# Mutational analysis of an antibody Fv against a DUF861 protein

The target is a DUF861 domain-containing protein with the sequence: MSNIQVNPQPDKTELDAMGVFSWPVWQKEASEFPWHYDETETCYFLEGDVVVTPDEGAPISMGKGDLVIFPAGMSCTWRINATVSKHYSFG

The starting Fv, numbered sequentially along each chain, is: VH: EVQLVQSGAEVKKPGASVKVSCKASGYTFTEHLMHWVRQAPGQGLEWIGYILLLLGTPTYRRKFQGRVTMTADTSTSTVYMELSSLRSEDTAVYYCARGMLDIDKGGFDYWGQGTLVTVSS VL: DVQVTQSPSSLSASVGDRVTITCRSSQSSPRPYGKNGLSWYLHKPGKAPQLLIYEVSNRESGVPDRFSGSGSGTDFTLTISSLQPEDFATYYCQQSYENTYTFGQGTKVEIK

Every structure here is computed, and every statement about binding is inferred from those models rather than measured.

## Heavy CDR2 and the CDR3 loops

According to the prediction, heavy Leu55→Tyr makes the binder worse at holding the target. In the starting design, which is the first incumbent, this CDR2 leucine lies against target Phe21 and Leu46. Tyrosine keeps only the Phe21 contact, and the Fv shifts, costing heavy Glu31 and Leu101 their backbone hydrogen bonds to target Gln27. The hydrophobic patch probably accommodates a compact aliphatic group more easily than a rigid ring.

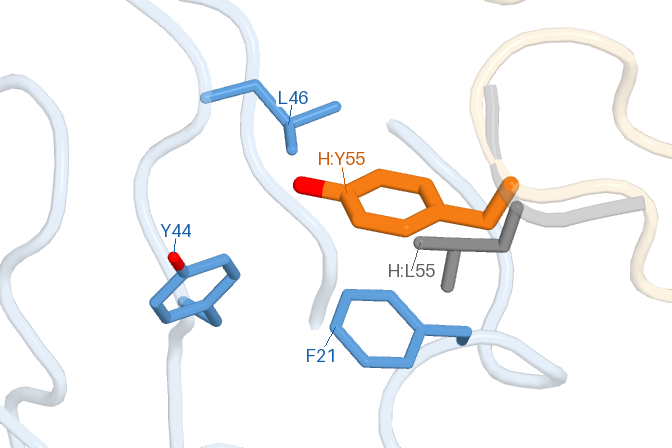
Heavy Leu55→Tyr in the mutant's pose beside target Phe21, Tyr44 and Leu46, with the old side chain gray, the new one orange and target residues blue. Here and below, any dashes link polar atoms that lie close in one sampled model; the discussion ignores those that don't recur across predictions.

Predicted binding strength for the heavy Asp102→Arg mutant is far lower than for the incumbent. The CDR3 aspartate forms a salt bridge with target Lys28 and a hydrogen bond to the backbone of target Glu29, although it lies near that glutamate's negative charge. Arginine might complement the glutamate, but it also brings a long cation toward the lysine. The mutant yields no reliable model of the complex, so this conflict remains an inference.

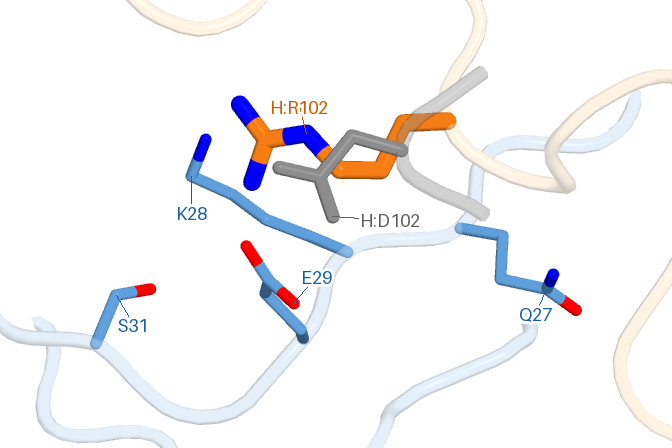
Heavy Asp102→Arg, overlaid on the incumbent's pose, with target Gln27, Lys28, Glu29 and Ser31.

The binder bearing heavy Asp102→Asn is expected to engage the target far less tightly than the incumbent does. Asparagine retains the size of aspartate and can still form hydrogen bonds, but it cannot make the salt bridge to target Lys28, and the Fv again lacks a dependable placement. Together, the two substitutions suggest that the negative charge matters here.

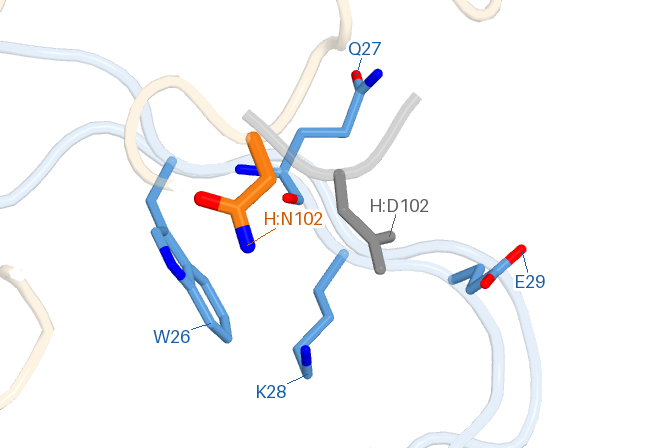
Heavy Asp102→Asn, overlaid on the incumbent's pose, with target Trp26 through Glu29.

With light Asn99→Leu, the modelled grip on the target loosens sharply. The asparagine, in light CDR3, rests against target Pro24. Leucine might seem a natural partner for a proline ring, yet no convincing bound arrangement emerges. The polar amide may be better suited to the nearby target backbone, with which a leucine side chain cannot form hydrogen bonds.

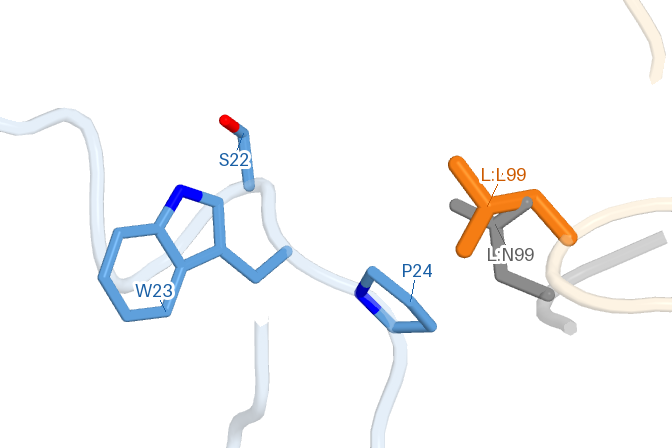
Light Asn99→Leu, overlaid on the incumbent's pose, with target Ser22, Trp23 and Pro24.

Once heavy Leu55→Phe is made, the predicted interaction is severely undermined. Phenylalanine preserves the hydrophobic character that leucine offers target Phe21 and Leu46, but the complex becomes too uncertain to assign new contacts. Since both aromatic replacements fare badly, ring size or shape is a likelier obstacle than the tyrosine hydroxyl. The starting design remains the incumbent.

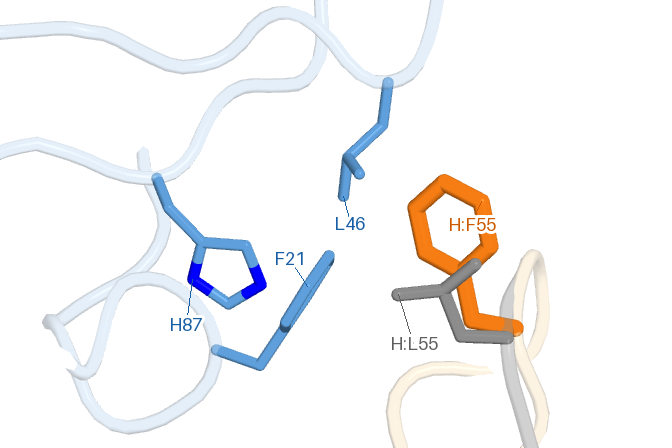
Heavy Leu55→Phe, overlaid on the incumbent's pose, with target Phe21, Leu46 and His87.

Swapped into the incumbent, light Tyr97→Gln boosts computed binding and is carried forward. Neither residue makes a persistent target contact from this CDR3 position. Elsewhere, heavy Asp102 loses its packing against target Lys28 and Glu29 and its hydrogen bond to the latter's backbone, while keeping the salt bridge. These contacts do not explain the improvement.

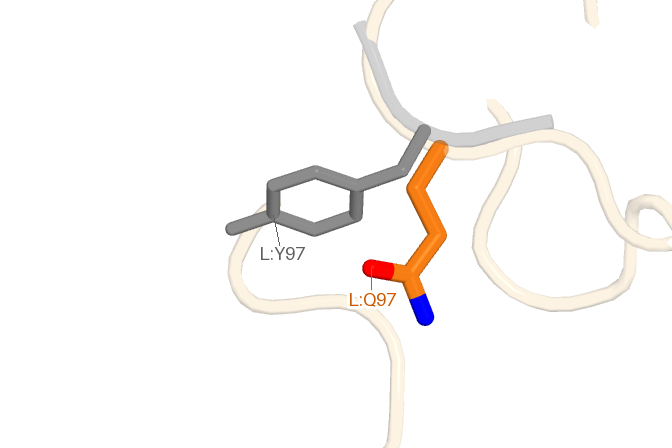
Light Tyr97→Gln, with no target residue near enough to be drawn.

According to the prediction, light Glu98→Met makes the new incumbent much worse at holding the target. The glutamate only grazes target Pro24 and Tyr88, and methionine finds no lasting partner. The Fv nevertheless moves, separating heavy Leu101 from target Thr83 and breaking a salt bridge between heavy Lys105 and target Glu29. A hydrophobic residue at this margin may disturb how the whole Fv sits.

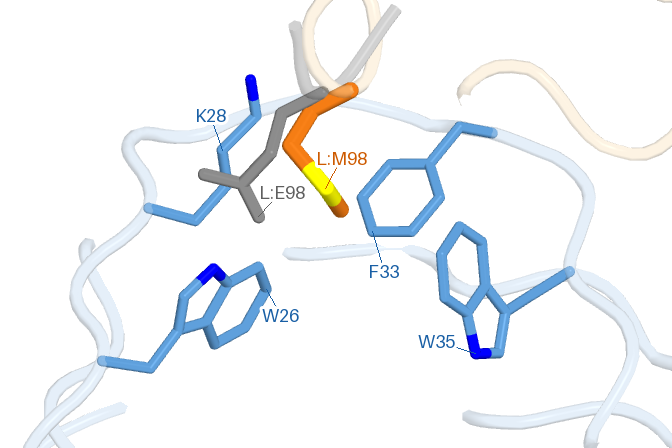
Light Glu98→Met in the mutant's pose, with target Trp26, Lys28, Phe33 and Trp35.

## Heavy CDR3 along the target strand

For the heavy Asp104→Tyr mutant, modelled binding strength is far below that of the incumbent. The aspartate touches target Trp26 and forms a hydrogen bond with it, whereas the tyrosine mutant cannot be placed with any assurance. A small hydrogen-bond acceptor apparently serves this tryptophan better than a large aromatic neighbour would.

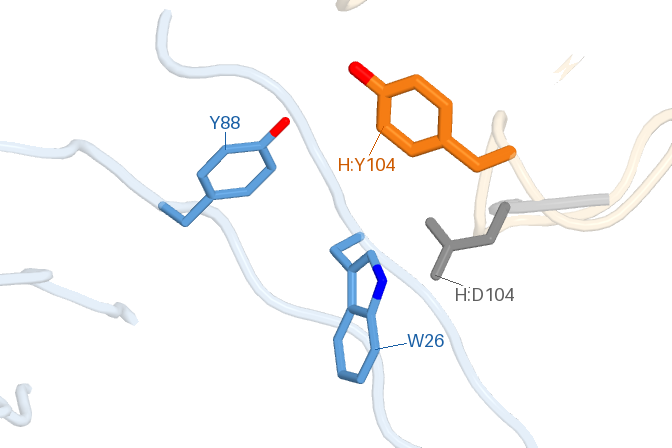
Heavy Asp104→Tyr, overlaid on the incumbent's pose, with target Trp26 and Tyr88.

The binder bearing heavy Ile103→Thr is predicted to engage the target more tightly than the incumbent does, and replaces it. Isoleucine lies along target Val25, Trp26 and Gln27, pairing backbone to backbone with Gln27. Threonine keeps that pairing and packs only against Gln27, but adds a hydrogen bond to its backbone. Being β-branched like isoleucine, it plausibly preserves an extended conformation while its hydroxyl satisfies a polar group on the strand.

The change has wider effects. Heavy Asp104 stops packing against target Trp26, heavy Lys105 loses its salt bridge to target Glu29, and light Pro32 exchanges contact with target Trp35 for Tyr88.

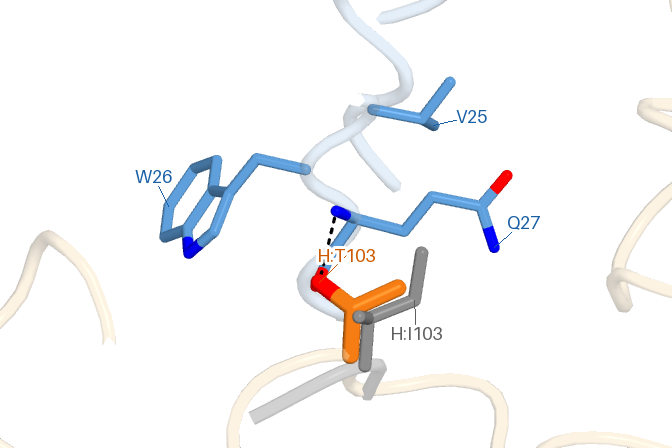
Heavy Ile103→Thr beside target Val25, Trp26 and Gln27.

## The CDR1 loops

The computed grip of the light Pro32→Lys mutant loosens greatly. Proline sits against target Tyr88 and Phe90, while lysine retains Phe90 and gains a salt bridge to target Glu39. The Fv repositions, however, and despite some new packing, heavy Glu31, Leu52 and Leu54 lose their respective contacts with target Gln27, Val25 and Leu46. Proline's rigidity may hold light CDR1 in a shape worth more than the added ion pair.

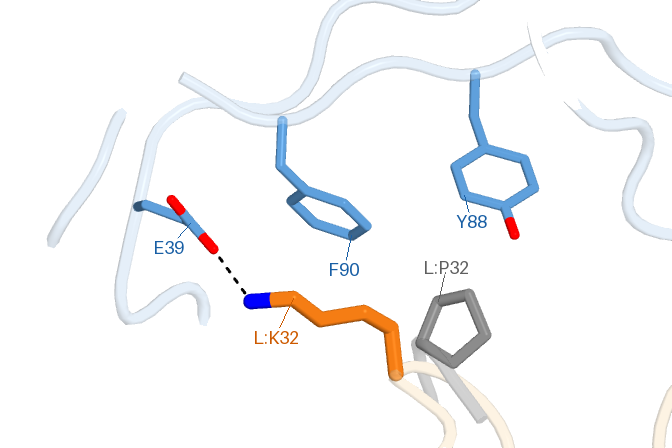
Light Pro32→Lys beside target Glu39, Tyr88 and Phe90.

Once heavy Leu33→Lys is introduced, the modelled interaction is weakened. Both side chains merely brush target Val25. Heavy Thr103 gains contact with target Trp26, but heavy Leu55 parts from target Phe21. A charge near the nonpolar valine may be unfavorable, although the local contacts give little evidence of a cause.

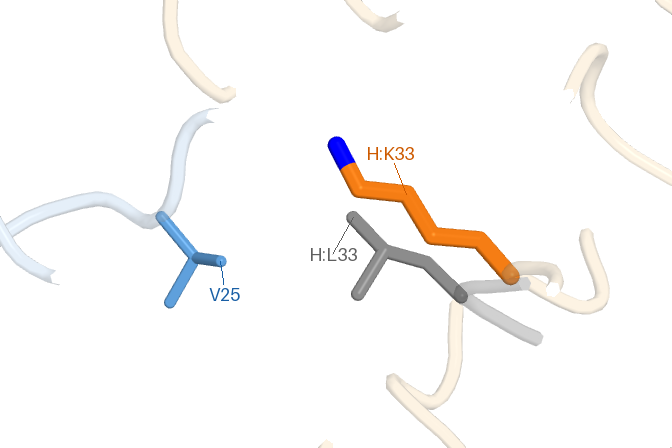
Heavy Leu33→Lys beside target Val25.

Placed in the incumbent, light Pro30→Arg does not appreciably alter predicted binding and is not retained. Neither residue is in sustained contact with the target, which probably explains why so large a chemical change is tolerated here when replacing light Pro32 is not.

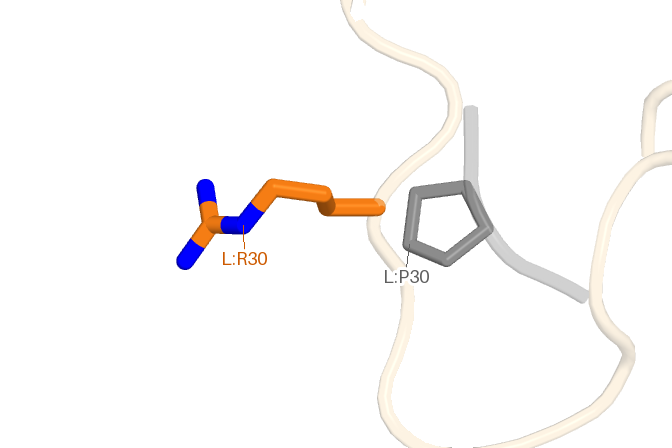
Light Pro30→Arg, with no target residue close enough to appear.

According to the prediction, light Tyr33→His leaves the binder about as good at holding the target, so the tyrosine stays. Tyrosine nestles against target Trp26, Trp35 and Lys86 and forms hydrogen bonds with target Glu41 and Lys86. Histidine reproduces all of this except the packing against Lys86, and light Pro32 regains target Trp35. The site appears to accept either aromatic ring because each also supplies polar atoms.

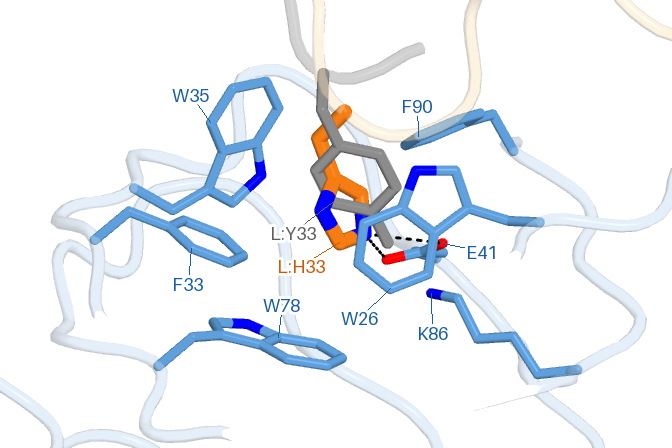
Light Tyr33→His among target Trp26, Phe33, Trp35, Glu41, Trp78, Lys86 and Phe90.

## The CDR3 loops around target Pro24 to Gln27

Expected binding strength for the heavy Thr103→Leu mutant is far lower than for the incumbent. Leucine lacks the hydroxyl that threonine offers the backbone of target Gln27, and no trustworthy complex results. Lost polarity is unlikely to be the whole reason, since isoleucine supports a defined interface in earlier designs. Branching at the β-carbon, which leucine alone lacks among the three, may be important.

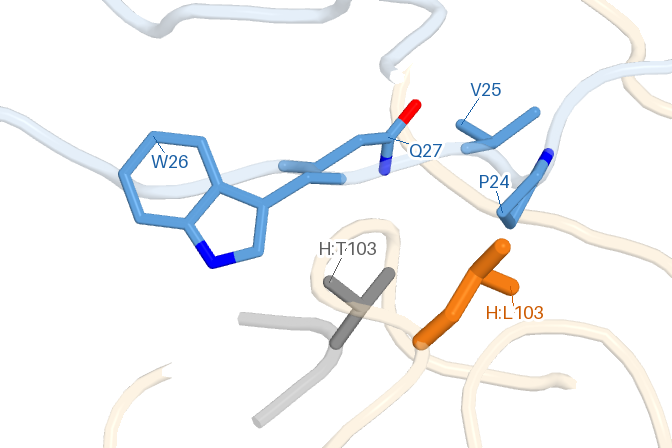
Heavy Thr103→Leu, overlaid on the incumbent's pose, with target Pro24 through Gln27.

In the model, the binder bearing light Glu98→Lys engages the target about as tightly as the incumbent does, and the mutation is not adopted. In this background both residues lean on target Pro24, while the mutation lets light Tyr33 trade packing against target Lys86 for Phe33. Tolerance of charge reversal, set beside the methionine result in an earlier background, suggests that hydrophilicity matters more than the sign of the charge.

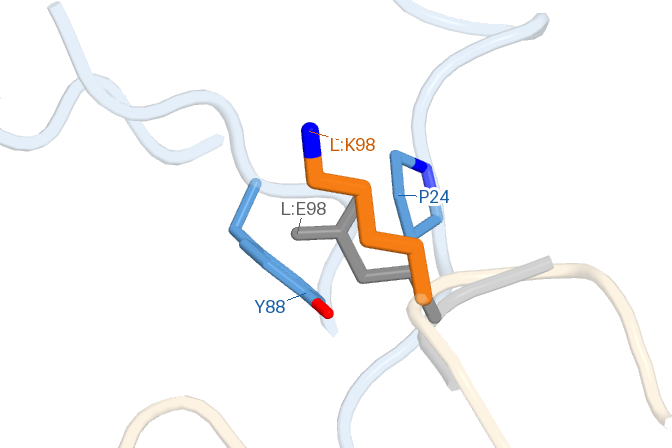
Light Glu98→Lys beside target Pro24 and Tyr88.

## What the target asks of a binder

The best design combines light Tyr97→Gln with heavy Ile103→Thr. Its interface is confidently modelled, and it is predicted to bind far better than the starting Fv.

Its sequence is: VH: EVQLVQSGAEVKKPGASVKVSCKASGYTFTEHLMHWVRQAPGQGLEWIGYILLLLGTPTYRRKFQGRVTMTADTSTSTVYMELSSLRSEDTAVYYCARGMLDTDKGGFDYWGQGTLVTVSS VL: DVQVTQSPSSLSASVGDRVTITCRSSQSSPRPYGKNGLSWYLHKPGKAPQLLIYEVSNRESGVPDRFSGSGSGTDFTLTISSLQPEDFATYYCQQSQENTYTFGQGTKVEIK

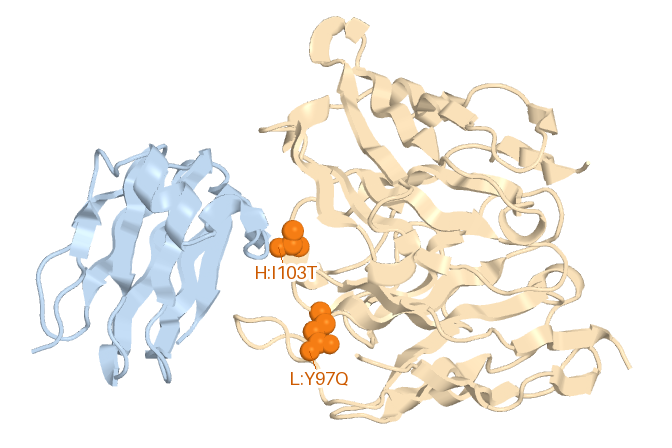
The final complex, with the target pale blue, the binder pale orange and the side chains changed by light Tyr97→Gln and heavy Ile103→Thr as orange spheres.

The predictions favor a heavy CDR3 that follows target Trp26 to Glu29 with precise polar contacts. Heavy Leu101 and Thr103 form backbone hydrogen bonds with target Gln27, and heavy position 103 does best with a small, β-branched side chain bearing a hydroxyl. Aspartates on either side are favored, heavy Asp102 for target Lys28 and heavy Asp104 for target Trp26.

Around this centre, the models favor leucine at heavy position 55 against target Phe21 and Leu46, accompanied by the unvaried heavy Leu52 and Leu54. They also favor proline at light position 32 and a polar aromatic ring at light position 33 that reaches target Glu41 and Lys86. Near target Pro24, light position 98 accepts either charge, and light Asn99 forms a hydrogen bond to the backbone of target Ser22 in the final model. Glutamine is preferred to tyrosine at light position 97, for reasons the contacts leave open.

The predictions argue against aromatic rings at heavy positions 55 and 104, loss of the negative charge at heavy 102, leucine at heavy 103, lysine at heavy 33 or light 32, and hydrophobic replacements at light 98 and 99.